The target is the sporulation-specific cell division protein SsgB from Streptomyces.

Target sequence: MLVRLVGTDEVDLPLPTDLRYDIADPYAVCMTFYLGPHATTQWVLGRDLLMSGQQRLTGLGDVRAWPSRRLGVSKVCISIGPLDEAVVLEARALALDAFLRRTLDLVPLGTEHRHLDMDDIADRLLSAPGEPHP

Starting minibinder: MTAKEIVKEILEKYFDFLKEFYSYNALPLDKNGNPKGGEYVRKALRETLEEYAKKNPDDPELLELVQKALEELAKEEQ

A model of the two together, with the target as the first chain:
Amino acid sequence: MLVRLVGTDEVDLPLPTDLRYDIADPYAVCMTFYLGPHATTQWVLGRDLLMSGQQRLTGLGDVRAWPSRRLGVSKVCISIGPLDEAVVLEARALALDAFLRRTLDLVPLGTEHRHLDMDDIADRLLSAPGEPHP
Amino acid sequence: MTAKEIVKEILEKYFDFLKEFYSYNALPLDKNGNPKGGEYVRKALRETLEEYAKKNPDDPELLELVQKALEELAKEEQ
């Protein structure tokens, strides 16, 4: 899907973006942003954050999501990073909704815990300091 | 006990903790799909532990686990 990267000075860039959902990480959605032929970046965001962000401002930390309307089209905005350094992304609300509904067909709300490996999760959260580079 | 072992116990006893973690945080990944930036993830984990404990003030077992986890995270950052 295409996401709009909101520019600082009236420059808005279309950004090719993949959404992935893995049942082994059922609370999260992986977004891969294609910045160029040899430049990608990946972020994991909460599925519930994205679902709630379709309807209201959601997020208490360095990630926030909220509904928006631009040129009569419903959008979902996603802010990643500290406020003075945040990257703001704009996704079409219908495309995000269709993706999230497919994830709910695979892993309904309230059943996510059935797919967790707690050793794997703890390892991923507490990897050694100085773990590498992009 | 390490911070990892205590966090694993929290995850096993309190399934909603991971959901809470993703309510506050986005995780950057490396090219292998593993979280990168260990200091960022540790800061995010501390903040989530504190908020989760505030939401569950009547659970003394959780409060003890959170306190132990925060102490071990602080030691490991030294």

All structures and effects described here come from computation, and none was measured in an experiment.

The first variant combined A3I, F21N, L29A and P35G, and scored far below the starting design, which remained the reference. It could not be placed on the target with confidence. Originally, binder F21 lay against target L125, binder L29 against target Q42 and V44, and binder P35 against target R124. Removing so much nonpolar surface at once probably undermined the fit.

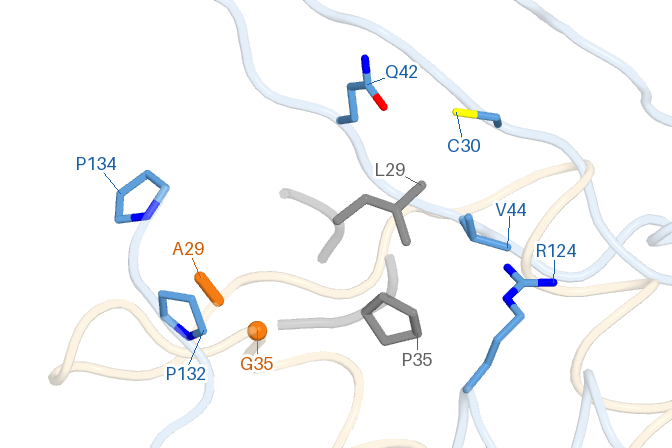
L29A and P35G overlaid on the earlier pose near target Q42, V44 and R124, with old side chains gray, new ones orange and target residues blue. Only one of the repeated predictions is pictured each time, with dashes for its possible hydrogen bonds; only those that persist from model to model count as bonds in the text.

With F15S and K36I, predicted affinity was essentially unchanged, and neither mutation was kept. The phenylalanine in binder helix 2 had rested on target H113, which serine only grazed, while loop position 36 made no lasting contact in either form. The aromatic ring at 15 therefore seemed dispensable.

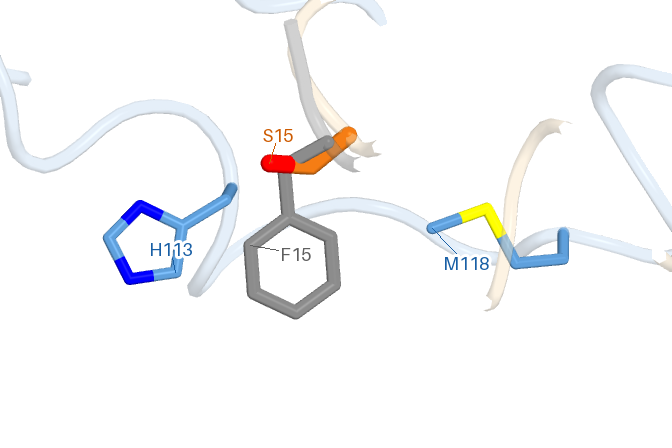
F15S beside target H113 and M118.

E12R and S23N together improved the modelled interface, and this variant became the reference. In binder helix 2, serine had only brushed target L49, whereas the longer asparagine hydrogen-bonded to its backbone. In helix 1, arginine largely gave up the glutamate's contact with target M118. The new hydrogen bond was the likelier benefit, although the mutations were not separated.

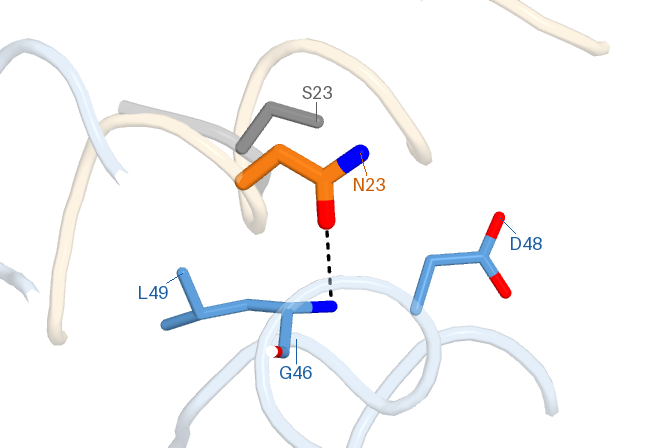
S23N with target G46, D48 and L49.

A variant carrying F15P, L27Y, V41S and D58N scored below the reference. Proline lost most of the packing at binder position 15, and position 58 stayed clear of the target. On the binder strand, tyrosine kept the backbone pairing with target V44 and reached target L125, while the serine in helix 3 hydrogen-bonded to the L125 backbone. These gains left the decline without a clear explanation.

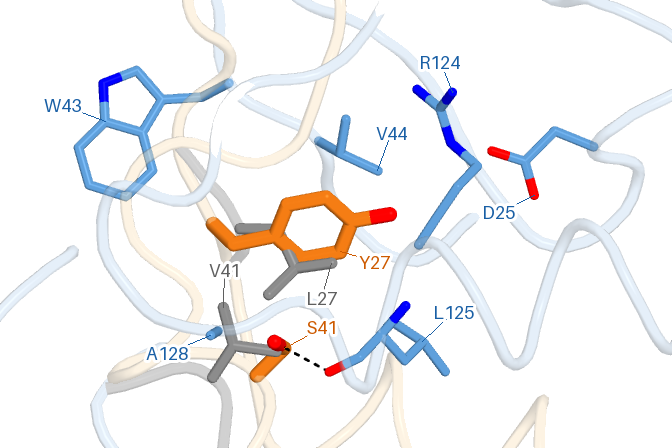
L27Y and V41S among target V44, R124 and L125.

Predicted affinity fell sharply with R12N, K19I, L27Y and L29F. Binder L27 and L29 had paired, backbone to backbone, with target V44 and Q42. Both links disappeared as the tyrosine turned toward target D25 and the phenylalanine toward target R124 and L125. Isoleucine at 19 also forfeited a salt bridge to target D48. Renewed contact between binder position 12 and target M118 apparently could not offset these losses.

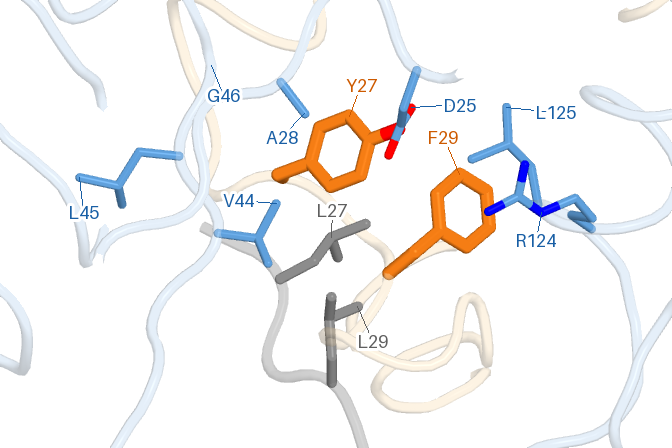
L27Y and L29F with target D25, V44, R124 and L125.

The combination V7I, F15P, P35L and V41L was expected to enhance affinity, and all four were carried into a new reference. In binder helix 3, leucine at 41 kept target L125 and added S127. Isoleucine at 7 shifted from target L126 to A122, while positions 15 and 35 still met target H113 and R124. Binder K4 also gained a salt bridge to target D119. Larger aliphatic side chains plausibly fitted the target's 118–126 helix better, though no single mutation could be credited.

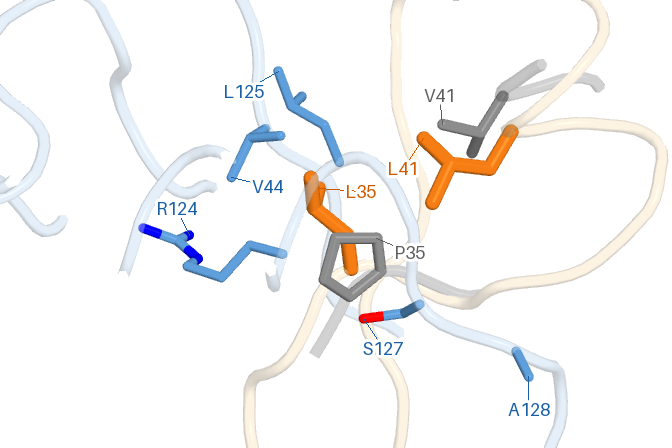
P35L and V41L near target R124, L125 and S127.

A26E alone made the modelled interface deteriorate severely. The alanine, in a binder loop, had nestled among target W43, V63 and I80. Glutamate kept I80 and hydrogen-bonded to the backbone of target G81, but lost the other two and brought its negative charge close to target D62. A hydrophobic pocket with an acidic neighbour was probably a poor home for a carboxylate.

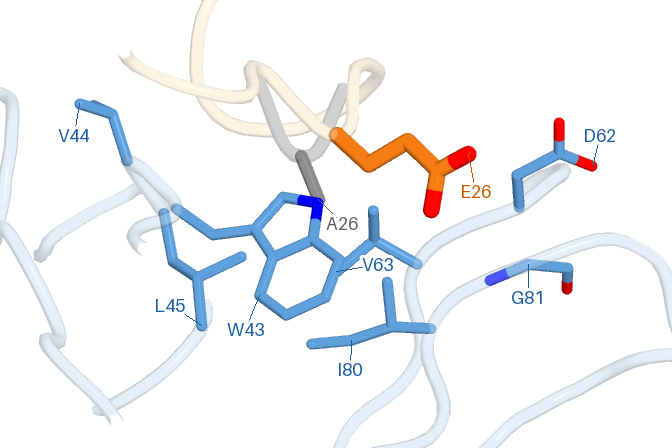
A26E among target W43, D62, V63, I80 and G81.

The pair L11R and K19Y scored far below the reference. No reliable binding pose emerged. Binder L11 had sat against target M118, I121 and A122, and binder K19 had formed the salt bridge to target D48. Putting a charge on a hydrophobic patch and removing one from an ion pair could each have contributed.

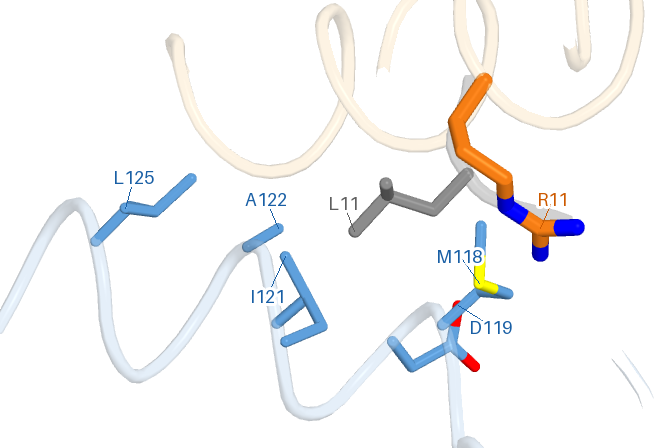
L11R facing target M118, I121, A122 and L125.

Y22L, L27Y, Y40K and L41F were together expected to reduce affinity greatly. In binder helix 2, Y22 had hydrogen-bonded to target D25 and lain across target Y27, A28 and V44. Leucine kept the backbone bond to target G46 but no longer reached D25 or V44. Tyrosine at 27 also lost side-chain packing on V44, phenylalanine at 41 lost target S127, and position 40 remained marginal. Thinner coverage of the target strand was one likely cause.

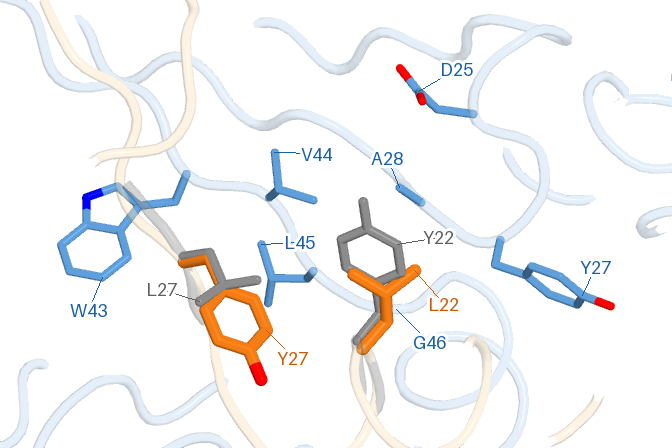
Y22L and L27Y with target D25, Y27, A28 and V44.

The modelled interface also deteriorated with Y22F and L41A. Phenylalanine retained target A28 and V44 but, lacking a hydroxyl, could not hydrogen-bond to target D25, and it lost target Y27 too. Alanine at binder position 41 hardly reached target L125. Either the missing hydroxyl or the missing bulk could have accounted for the drop.

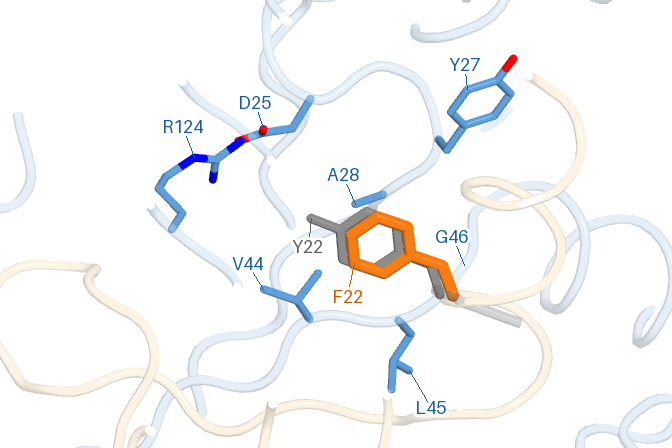
Y22F near target D25, Y27, A28 and V44.

Y24T with L41M lowered predicted affinity. Binder Y24, at the end of helix 2, had covered target L60 and G61 and made a backbone hydrogen bond with target D62, whereas the short, branched threonine only skimmed that loop. Methionine at 41 held target L125 but not S127. Both changes loosened contacts, so their shares were uncertain.

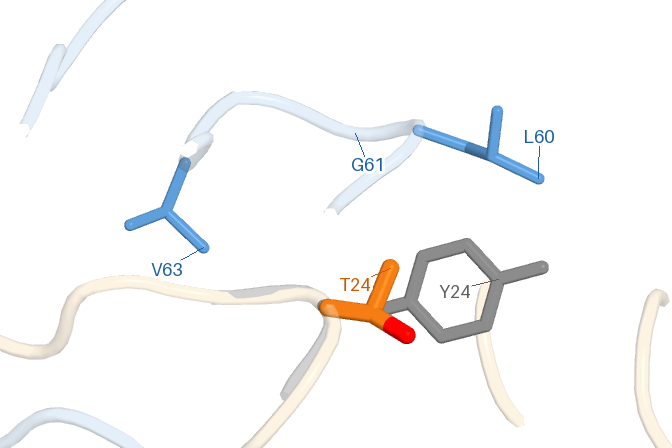
Y24T beside target L60, G61 and V63.

The single mutation A3L scored above the reference and replaced it. Near the start of binder helix 1, alanine had scarcely reached target L126, but leucine was long enough to pack against it. Binder I7 also engaged L126, binder L11 gained target L125, and binder G33 formed a backbone hydrogen bond to target R124. Extending the hydrophobic face of helix 1 appeared to settle it more closely against the target helix.

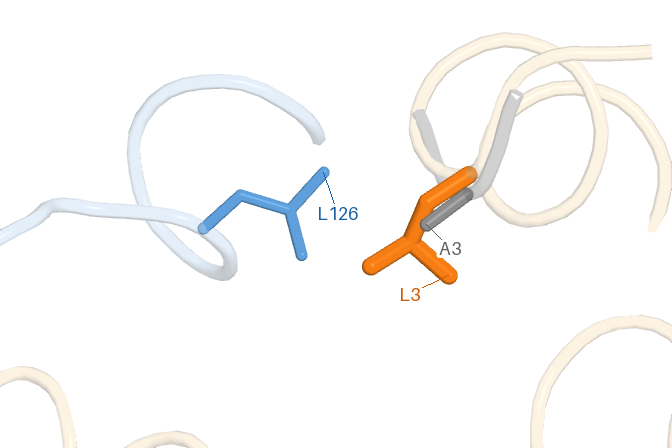
A3L next to target L126.

Predicted affinity dropped with L18I and N34D. In binder helix 2, isoleucine kept the leucine's contacts with target Y27, I121 and L125 but missed target L116. Loop position 34 only brushed target R124 before and after, so the aspartate gained no salt bridge. The binder's L11 contact with L125 and G33 bond to R124 also vanished, and the cost could not be assigned to either mutation.

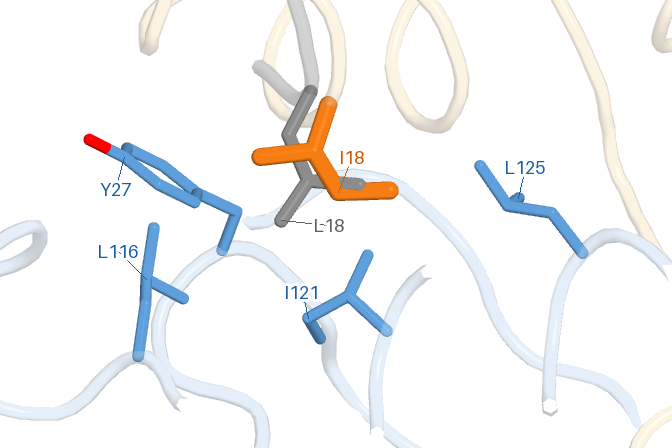
L18I among target Y27, L116, I121 and L125.

A variant with I7N, Y22S, A26V and Y40K was expected to reduce affinity substantially. Polar asparagine gave up the packing of binder I7 on target A122 and L126. Serine at 22 kept target Y27 and the G46 backbone bond, but lost the tyrosine's wider packing and its hydrogen bonds to target D25 and R124. Valine at 26 retained its pocket and added target L45, and position 40 stayed peripheral, making positions 7 and 22 the likelier causes.

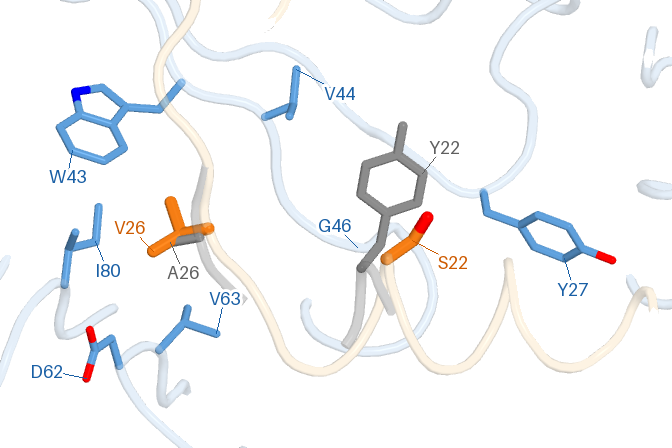
Y22S and A26V with target Y27, W43, V44, V63 and I80.

On its own, K4S made the modelled interface deteriorate. This lysine in binder helix 1 had formed salt bridges with target D119 and D123 while lying along target A122 and L126. Serine, short and neutral, only grazed L126. Both the charge and the long aliphatic stem of lysine probably suited this partly acidic, partly nonpolar surface.

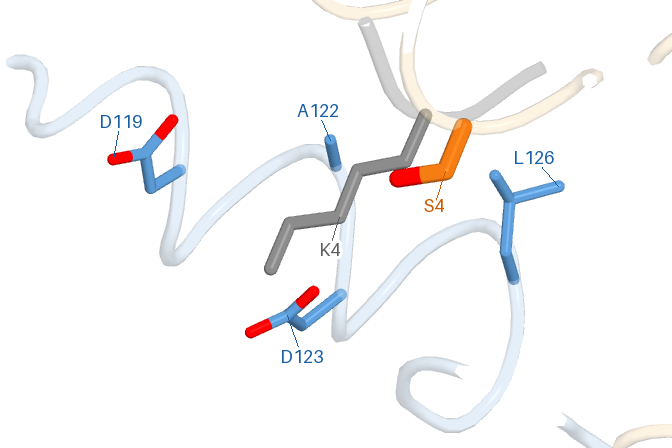
K4S facing target D119, A122, D123 and L126.

R12E with L18I scored about level with the reference, which was retained. Glutamate restored packing between binder position 12 and target M118, while isoleucine again missed target L116. Either the two effects cancelled, or L18I cost little and N34D had mattered more in the earlier pairing.

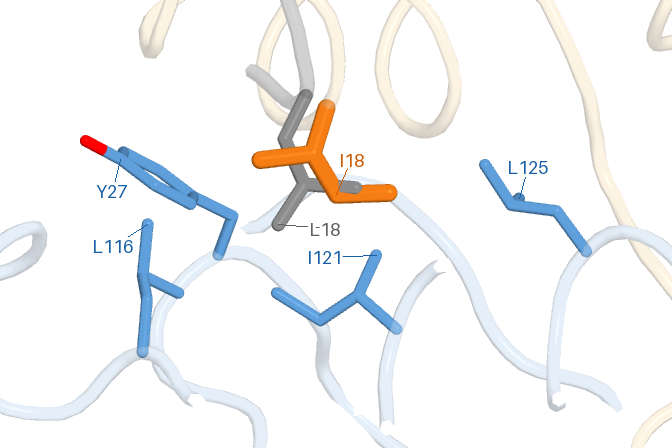
L18I with target Y27, L116, I121 and L125.

L11Y caused a large fall in predicted affinity. Tyrosine still touched target M118, I121 and L125, but both it and binder I7 lost target A122. The ring was probably too bulky for the space between the two helices, even though most of the leucine's contacts survived.

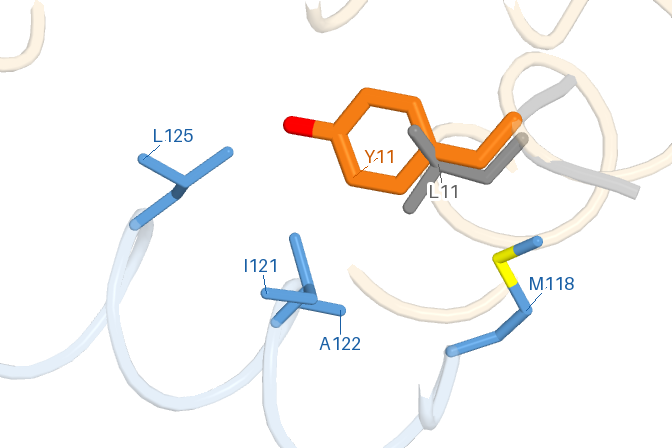
L11Y against target M118, I121, A122 and L125.

L11Q likewise scored far below the reference. Of the leucine's target partners, glutamine kept only M118. Binder I7 also came away from target A122 and L126, and binder L18 from target L125. Since glutamine is close to leucine in size, its polarity was the likely problem, suggesting that this site needed both the shape and the hydrophobicity of leucine.

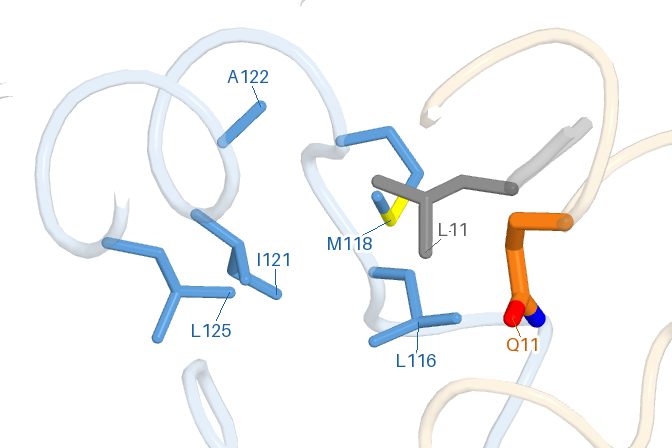
L11Q near target M118, I121, A122 and L125.

The best design overall was the reference established by A3L, which also carried V7I, E12R, F15P, S23N, P35L and V41L. It scored far above the starting design, with a confidently modelled interface.

Final minibinder: MTLKEIIKEILRKYPDFLKEFYNYNALPLDKNGNLKGGEYLRKALRETLEEYAKKNPDDPELLELVQKALEELAKEEQ

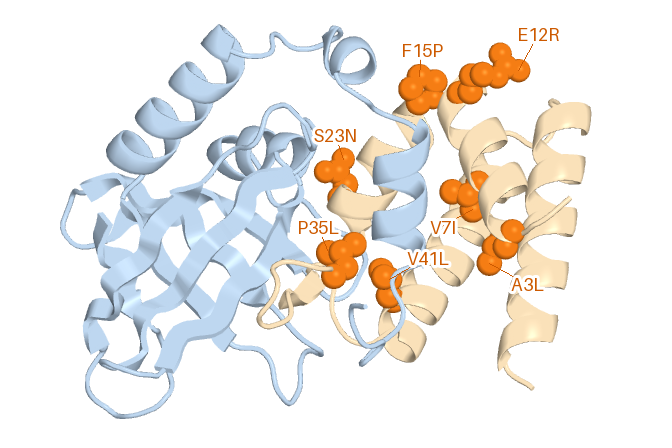
The final complex, with the target pale blue, the binder pale orange and side chains that differ from the start as orange spheres.

Taken together, the predictions favored a binder that covered the nonpolar face of the target's 118–126 helix with aliphatic side chains: leucine at 3 and 11, supported by isoleucine at 7 and leucine at 18 and 41. Long basic residues suited the acidic rim, with binder K4 meeting target D119 and D123, binder K8 meeting D119 and binder K19 meeting target D48.

Along the target's strand, the predictions favored backbone pairing through binder L27 and L29 and a small nonpolar residue at 26. Beside it, they favored tyrosine at 22 for packing and hydrogen bonding, asparagine at 23 for the target L49 backbone, and tyrosine at 24 over target L60, although these preferences came from combined mutations. Binder positions 12 and 15 appeared more forgiving. The clearest changes to avoid were a polar or bulky aromatic residue at 11, an acidic residue at 26, and a short neutral one at 4.